Design review of an antibody Fv against a CopG domain protein

The target is the ribbon-helix-helix protein CopG domain-containing protein from Cyanophyceae, possibly a single domain of it.

Target sequence: MKLETQINFRTSSEIKEEIEKIANNRGVRPSQLLNEIVADFVKRQGNQKSEKPNLEKVYEMLSLQGQRLELLEKQQQEMAKKSVA

Starting Fv, numbered sequentially along each chain: VH: DVQLQESGPSLVKPSQTLSLTCSVTGDSITNNFWSWIRKFPGNRLEYMGYVGFAGTTLYNPSLKSRISITRDTSKNQYYLDLNSVTTEDTATYYCANGAFAYWGQGTLVTVSA VL: DIVLTQSPATLSVTPGNSVSLSCRASQSVEKQLHWYQQKSHESPRLLIKFVSKRESGIPSRFSGSGSGTDFTLSINSVETEDFGMYFCQQRFSDFQTFGGGTKLEIK

Predicted starting complex, target first:
């Protein structure tokens, strides 16, 4: 897909540094990582018109953005054992 | 640990579509970026492109509209389709994660009449 | 396209000696330069990321240096298991590229 337009915004130095670390760990540029995060968010806005949100979907979305670190993965697995997944 | 395994035909005729599968275990394909790379007989590596965790793709400009990288999250697999192949597409094809810390074993695909 | 030029194309060395492999970029890639090893019949293996950071499990005899357009992979006291192909890769531009490779072979 061609990326032919641009969105600009200001953020804190702490958020910028964290995004750079995550992008490096994923082997992409910060802009590629951010575009993927935003694309996922936009996609989920369309899906919300046809699906009910629930804890599993929110948890999965946080995982996709690298926020479901080691601690939350354990919680997800325990929830699946209790059939709450 | 994350493991990647390529599968598909080892022989493809010119003008046909080369189709490969990468099966991923030990991680969900919705958690990362996933790449295809190929090595030509002269030991030259070529990055082919990726699919991201939201399904966005990046393709090598030299492959233009011939390449498609797709995924099936229910099977934890992602795919390479390369259209209209010629003998110049003969190579060993690798799948890898975005940081290239994990690679498949590679599969040789020969394009021959 | 950012072109990475590796030299020499082939480097013959006696085990125990030290070598340096060169990678030059057609424009600055800052520190987005990575090194890979590929032995015969194996998949590529990440050695050095971001110019100088060794990947986990990589022996300390491998080191990287440089910045901008000129980069070097150094191998101190080459061992027999080190023979094979070495590639550099840039991830600075929107589209990644690899160098042409240097073959390290026994003298």
């Amino acid at each position: 897909m061609k990326l032919e337009t641009q969105i600009n915004f200001r953020t804190s130095s702490e958020i910028k540094e964290e995004i750079e670390k995550i992008a490096n760990n994923r082997g992409v540029r910060p802009s590629q990582l951010l575009n993927e995060i935003v694309a996922d968010f936009v996609k989920r806005q369309g899906n919300q018109k046809s699906e009910k949100p629930n804890l599993e979907k929110v948890y999965e979305m946080l995982s996709l953005q690298g926020q479901r670190l080691e601690l939350l993965e354990k919680q997800q697995q325990e929830m699946a054992k209790k059939s709450v997944a | 640990d994350v493991q990647l395994q390529e599968s598909g035909p080892s022989l493809v005729k010119p003008s046909q579509t080369l189709s490969l599968t990468c099966s991923v275990t030990g991680d969900s394909i919705t958690n990362n970026f996933w790449s295809w790379i190929r090595k030509f007989p002269g030991n030259r590596l070529e990055y082919m492109g990726y699919v991201g965790f939201a399904g966005t793709t990046l393709y090598n400009p030299s492959l233009k509209s011939r390449i498609s990288i797709t995924r099936d999250t229910s099977k934890n697999q992602y795919y390479l389709d390369l259209n209209s192949v010629t003998t110049e597409d003969t190579a060993t094809y690798y799948c890898a994660n975005g940081a290239f810390a994990y690679w498949g074993q590679g599969t040789l695909v020969t394009v021959s009449a | 396209d950012i072109v990475l030029t590796q030299s020499p194309a082939t480097l013959s060395v006696t085990p125990g000696n030290s070598v340096s492999l060169s990678c030059r970029a057609s424009q600055s890639v800052e520190k987005q330069l990575h090194w890979y090893q590929q032995k015969s019949h194996e998949s590529p293996r990440l050695l050095i990321k971001f110019v100088s950071k060794r990947e986990s499990g990589i022996p300390s005899r491998f080191s990287g240096s440089g910045s901008g357009t000129d980069f070097t992979l150094s191998i101190n006291s080459v061992e027999t298991e080190d023979f094979g192909m070495y590639f550099c890769q840039q991830r600075f531009s929107d589209f990644q590229t690899f160098g042409g490779g240097t073959k390290l072979e026994i003298k």

All structures and effects described here are predictions from a structural model, and none has been measured.

Round 1 makes the replacements heavy A54L and G55R. Both original residues hydrogen-bond through their backbones to target E36, and A54 also rests against target E36, A39 and D40. With this pair, the predicted hold on the target loosens sharply, and the starting design remains the incumbent. The model cannot place the variant reliably. A loop that binds through its backbone must lie close to the target helix and probably has little room for larger side chains.

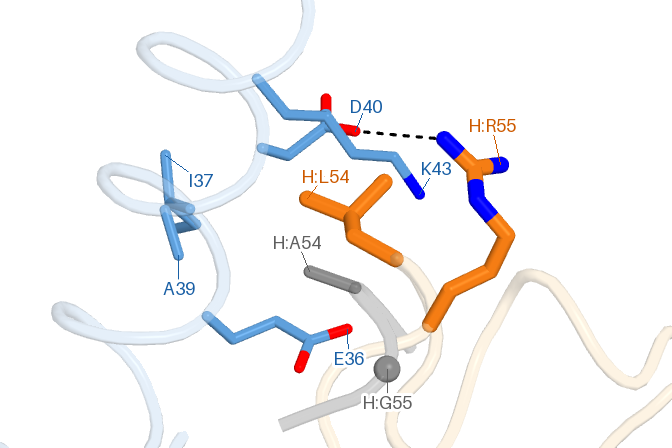
Heavy A54L and G55R near target E36, A39, D40 and K43, with old side chains gray, new ones orange and target residues blue. The close-ups each come from a single predicted structure, whose polar contacts are dashed; a bond that most other predictions lack is treated as absent in the text.

Round 2 combines heavy N32Y and G55Y with light R91H. Heavy N32 grazes target R26, heavy G55 bonds to target E36, and light R91 lies against target G27. Carrying these, the modelled complex appears less stable than the incumbent, which stays. No dependable pose emerges. Losing the glycine again is one possible cause, but the replacements cannot be separated.

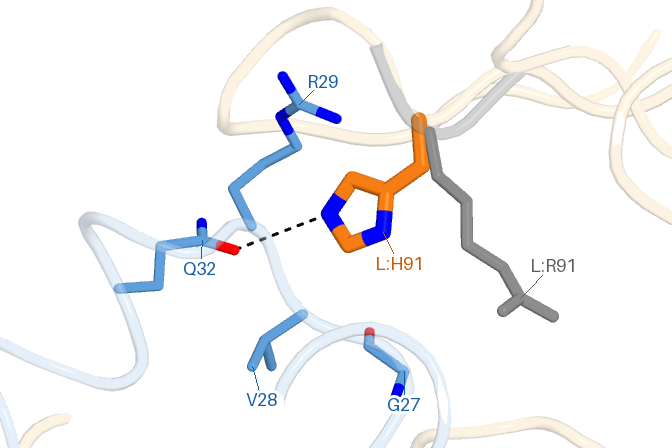
Light R91H near target G27, V28, R29 and Q32.

Round 3 tries heavy N31K, L58F and G98T. N31 makes a backbone hydrogen bond to target R26, L58 brushes target Q32, and G98 only skims target R26 and G27. This binder is a stronger predicted hit and becomes the incumbent. Heavy T98 hydrogen-bonds to the backbone of target R26 and packs against V28, while heavy A99 settles onto R26. Heavy K31 and F58 make only light contact, and heavy F53 loses target L33. Threonine plausibly fills space that glycine leaves empty, offering a hydroxyl and a methyl group, though it is not tested alone.

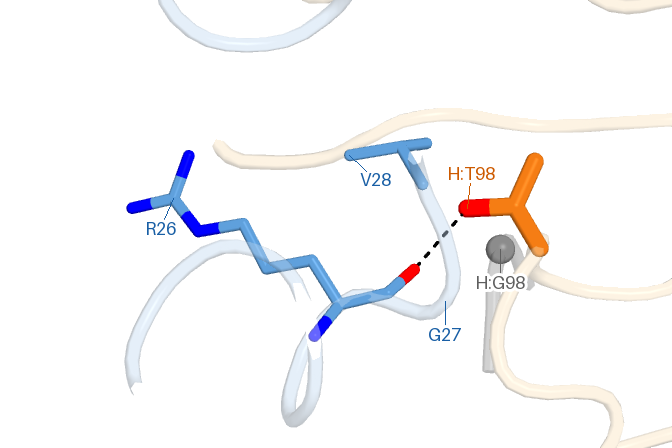
Heavy G98T beside target R26, G27 and V28.

Round 4 introduces heavy F33I and F53L with light F92H. Heavy F33 sits against target R26, V28, L33 and E36. Heavy F53 covers target E36 and I37 and bonds to E36 through its backbone, as light F92 does to target R29. The variant loses much of its predicted affinity and is dropped. Its position on the target is uncertain. Smaller aliphatic side chains may cover the hydrophobic patch of target V28, L33 and I37 less well than two flat rings.

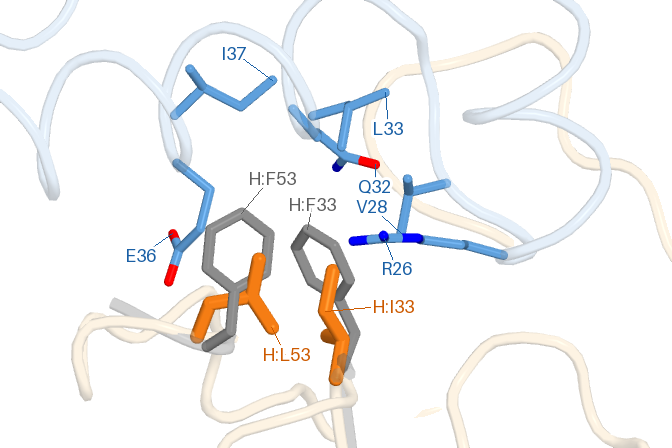
Heavy F33I and F53L, overlaid on the incumbent's pose, near target V28, L33, E36 and I37.

Round 5 changes heavy CDR-H2 with F53K, A54H and T56R. All three original residues hydrogen-bond to target E36, T56 through both backbone and side chain, while F53 and A54 pack along the helix from target E36 to D40. These replacements push expected binding steeply downward, so the incumbent stands. No convincing pose is found. Positive charge might seem to suit this acidic stretch, but it probably cannot make up for a lost ring, a lost hydroxyl and a crowded loop.

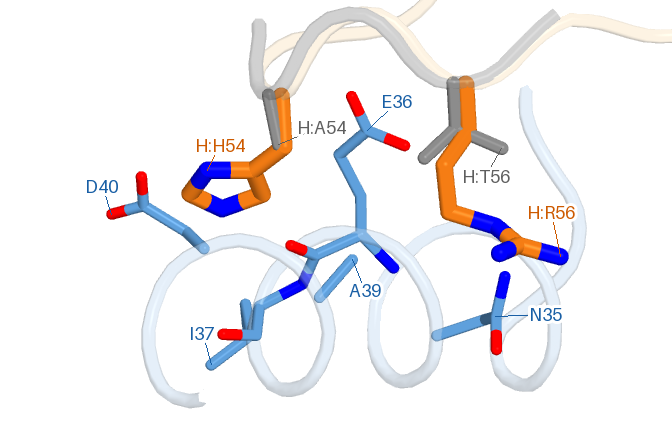
Heavy A54H and T56R, overlaid on the incumbent's pose, near target N35, E36, A39 and D40.

Round 6 tests heavy Y50H and G55L with light F50L. Heavy Y50 leans on target Q32, light F50 leans on target N24, and heavy G55 at this stage only grazes target E36. Versus the incumbent, the variant is predicted to bind worse and is set aside. Heavy H50 and light L50 hardly reach their partners, and heavy L55 only brushes target E36 and K43. Heavy R71 no longer sits near the like charge of target K43, but any relief seems outweighed by the packing lost with the smaller side chains.

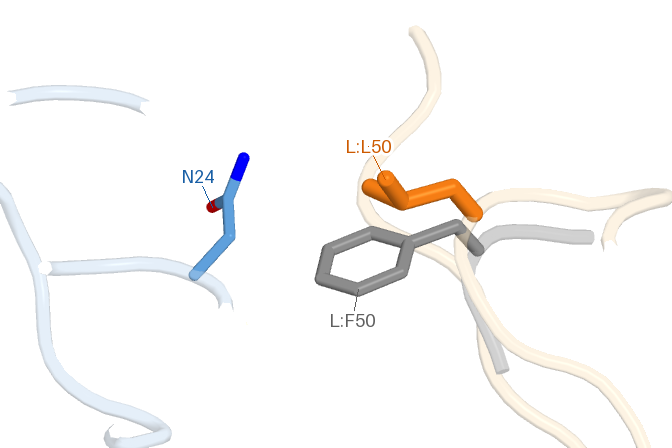
Light F50L beside target N24.

Round 7 pairs heavy F33Y with light R91Y. Heavy F33 occupies its site among target R26, V28, L33 and E36, while light R91 lightly touches target G27 and R29. With both tyrosines, the computed grip weakens greatly, and the incumbent is kept. The model settles on no clear pose. Heavy Y33 adds only a hydroxyl, which could be costly in a snug, partly hydrophobic site, but the light replacement may be just as responsible.

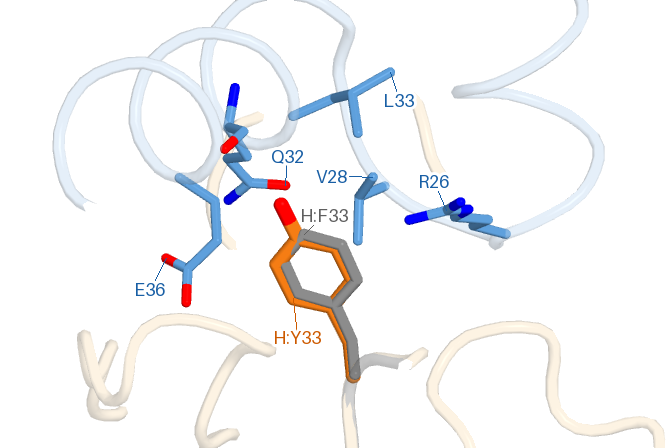
Heavy F33Y, overlaid on the incumbent's pose, among target R26, V28, L33 and E36.

Round 8 takes heavy F33Y with heavy F53L, altering the rings that between them cover target R26, V28, L33, E36 and I37. The predicted complex appears far less stable than the incumbent and is not pursued. Again there is no trustworthy pose. The light chain is untouched here, so at least one of these phenylalanines appears sensitive to even a conservative change.

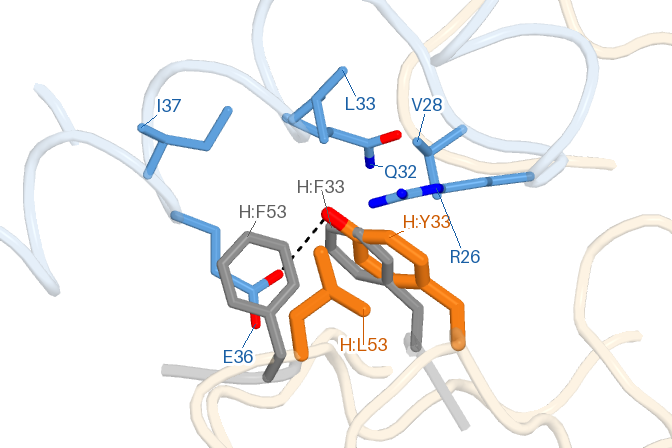
Heavy F33Y and F53L near target V28, L33, E36 and I37.

Round 9 makes heavy G52P with light F50M and R91F. Heavy G52 skims target E36, light F50 packs against target N24, and light R91 brushes target G27 and R29. The result is a much weaker predicted hit, leaving the incumbent in place. With no reliable pose, the cause is open. Proline restricts the backbone and could distort the loop that binds target E36, while the light chain gives up a ring and a charge.

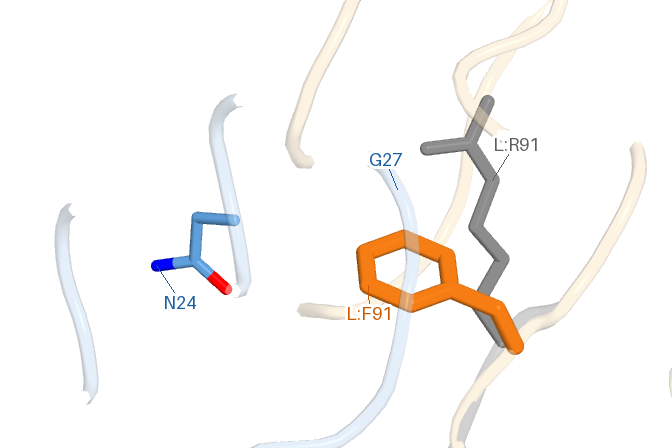
Light R91F, overlaid on the incumbent's pose, near target N24 and G27.

Round 10 tries heavy N32D and F100L. N32 just reaches target R26, and F100 has no consistent contact with the target. The variant gains predicted affinity and takes over as incumbent. Heavy D32 still only grazes R26, and L100 stays clear of the target. Elsewhere, heavy F53 regains target L33, heavy T56 meets target M1, and heavy T98 loses its hydrogen bond. A negative charge near the target arginine is a reasonable explanation, but the direct contacts do not establish it, and L100 could act by reshaping CDR-H3.

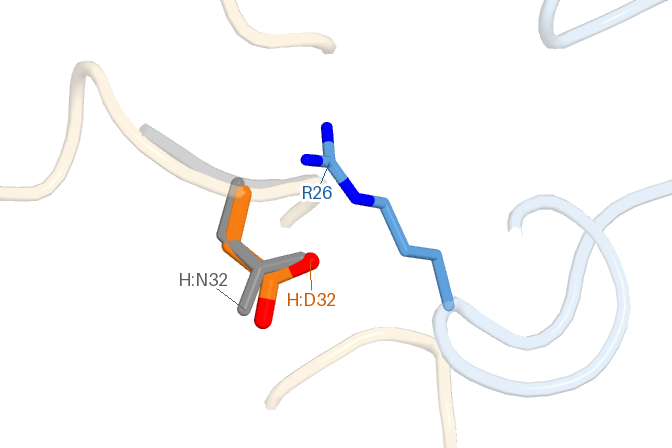
Heavy N32D beside target R26.

Round 11 combines heavy F33L and Y50H with light Q32R. Heavy F33 holds its usual site, heavy Y50 now covers target V28 and Q32, and light Q32 hydrogen-bonds to target N24. Together they drive computed binding far downward and are discarded. The variant cannot be placed with confidence. Shrinking both side chains over target V28 while replacing a hydrogen-bond partner probably removes too much support.

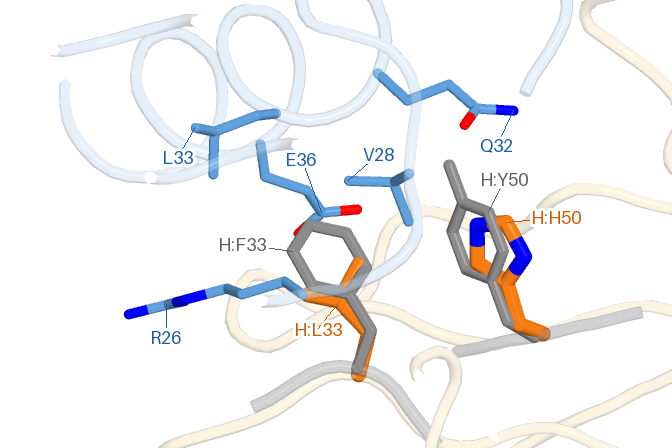
Heavy F33L and Y50H near target V28, Q32, L33 and E36.

Round 12 tests heavy Y50F, F53L and G55R. Y50 packs against target V28 and Q32, F53 spans target L33, E36 and I37, and the backbones of F53 and G55 bond to E36. Against the incumbent, this variant is expected to bind far worse and is not kept. Heavy F50 preserves the tyrosine's packing, but L53 keeps only target E36, losing L33 and I37. Heavy R55 forms no salt bridge and barely meets E36. Heavy T56 trades its backbone bond to E36 for packing, and heavy A54 loses a backbone bond to target K43. The damage therefore seems to lie around heavy positions 53 to 56.

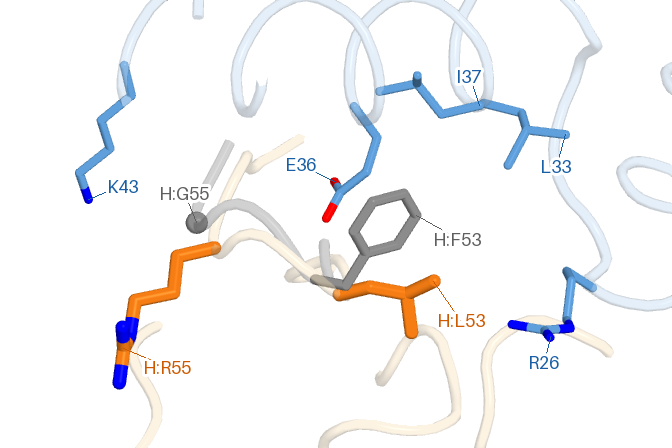
Heavy F53L and G55R near target L33, E36, I37 and K43.

Round 13 makes heavy K31S and T98G with light V51A. Heavy K31 grazes target R26, heavy T98 lightly touches target R26, G27 and V28, and light V51 has no lasting target contact. The modelled hold loosens markedly, and the incumbent stays. Heavy S31 still grazes R26, but G98 no longer reaches V28, and heavy A99 stops packing against R26. This mirrors round 3 and suggests that threonine helps seat CDR-H3, although heavy position 31 changes in both rounds.

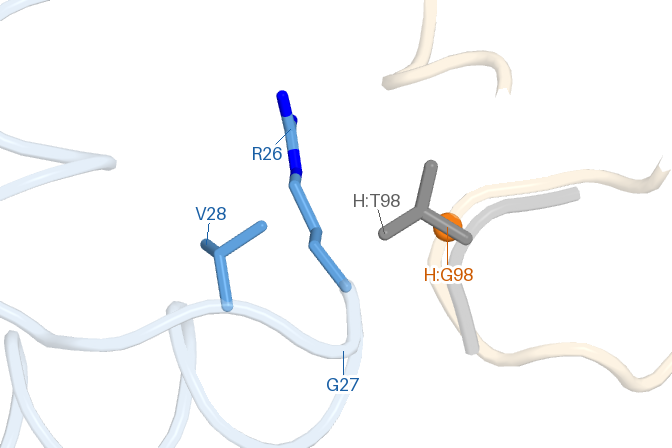
Heavy T98G beside target R26, G27 and V28.

Round 14 pairs heavy F33W with light S93A. Heavy F33 contacts target R26, V28, L33 and E36, and light S93 brushes target R29. Carrying these, the computed complex appears much less stable, so neither is adopted. Both new residues keep the old partners, and heavy D32 even gains packing and a salt bridge with target R26, but heavy F53 loses target L33. The larger indole may displace its neighbor, though the contacts do not explain so large a drop.

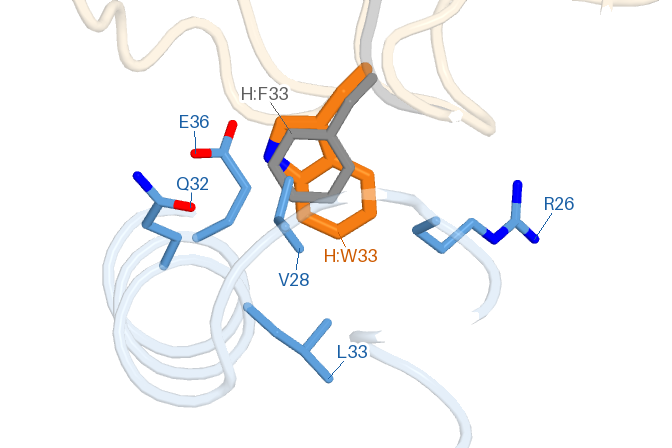
Heavy F33W among target R26, V28, L33 and E36.

Round 15 introduces heavy D32Y and F33H with light R91E. Heavy D32 lies at the edge of target R26, heavy F33 covers target V28 and L33 between R26 and E36, and light R91 rests on target G27. This is a far weaker predicted hit, and the incumbent is unchanged. No firm pose results. Removing the acid near R26 and putting a polar ring on the hydrophobic patch are both plausible costs, as is the light-chain charge reversal.

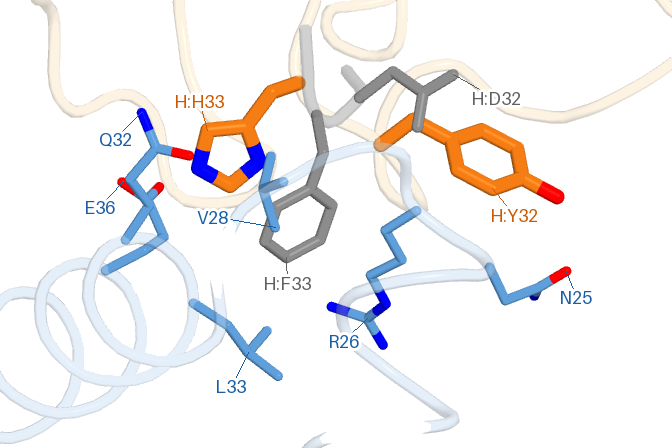
Heavy D32Y and F33H near target R26, V28, L33 and E36.

Round 16 tries heavy I29V with light F92N and F95L. Only light F92 engages the target steadily, through a backbone hydrogen bond to R29. The variant's predicted affinity rises, and it becomes the incumbent. Light N92 only grazes target R29, while the backbone of light R91 now bonds to it instead. Heavy K64 approaches the like charge of target K2, and heavy V29 and light L95 remain off the target. The benefit may come from a small rearrangement of the loops, but the contacts single out no replacement.

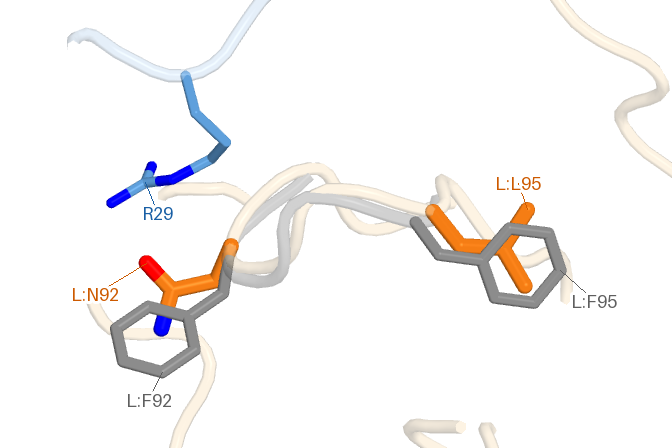
Light F92N and F95L near target R29, with the previous binder overlaid on the new pose.

Round 17 makes heavy D32E, Y50I and T98F. In the incumbent, D32 forms a salt bridge with target R26, Y50 packs against target V28 and Q32, and T98 skims target R26 to V28. These send predicted binding sharply downward and are rejected. The model finds no secure pose. Glutamate keeps the charge but adds length, isoleucine gives up the ring, and phenylalanine may be too bulky for position 98; any could contribute.

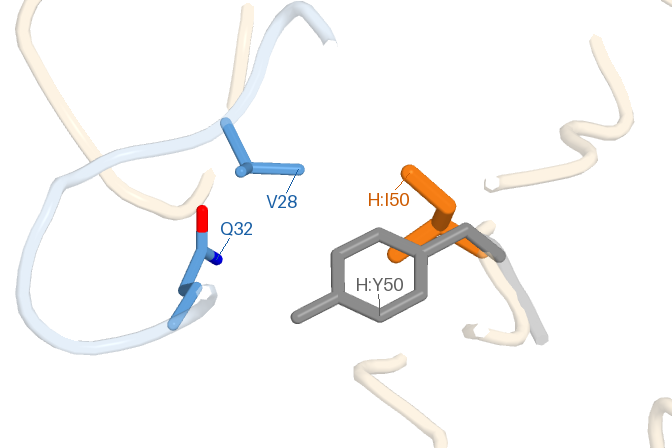
Heavy Y50I, overlaid on the incumbent's pose, near target V28 and Q32.

The best design is the round 16 incumbent, carrying heavy I29V, N31K, N32D, L58F, G98T and F100L with light F92N and F95L. It is predicted to bind far better than the start, with moderate confidence in the modelled interface.

Final sequence: VH: DVQLQESGPSLVKPSQTLSLTCSVTGDSVTKDFWSWIRKFPGNRLEYMGYVGFAGTTFYNPSLKSRISITRDTSKNQYYLDLNSVTTEDTATYYCANTALAYWGQGTLVTVSA VL: DIVLTQSPATLSVTPGNSVSLSCRASQSVEKQLHWYQQKSHESPRLLIKFVSKRESGIPSRFSGSGSGTDFTLSINSVETEDFGMYFCQQRNSDLQTFGGGTKLEIK

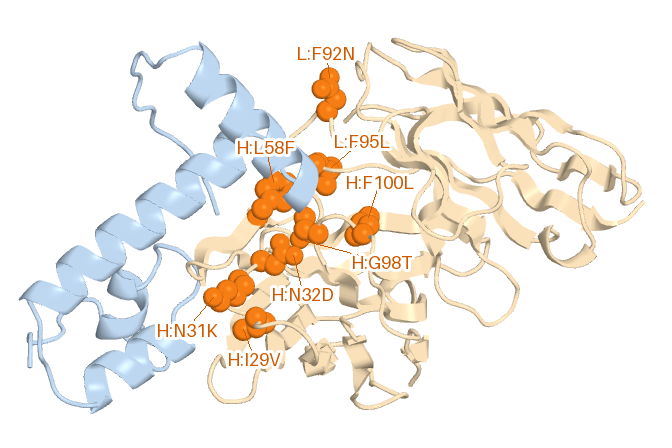
The whole final complex, with the target pale blue, the binder pale orange and side chains that differ from the start as orange spheres.

For this target, the predictions favor phenylalanine at heavy 33 and 53 over target V28, L33 and I37, with a tyrosine-sized ring at heavy 50 against target V28 and Q32. They favor a compact heavy A54, G55 and T56, whose backbone and hydroxyl bond to target E36. Around target R26, they favor a short acid at heavy 32 and threonine at heavy 98, with heavy K31 and A99 supplying backbone bonds. On the light chain, Q32 and F50 meet target N24, R91 and Q96 engage the target loop from G27 to R29, and D94 holds target Q32.

The predictions argue against bulky or basic replacements in the loop facing target E36, and every variant that alters heavy F33, Y50, F53, G55 or light R91 fares worse. Since replacements always come in groups, these preferences are inferences. The predicted gains all come from keeping that core intact and adjusting lightly touching or supporting positions around it.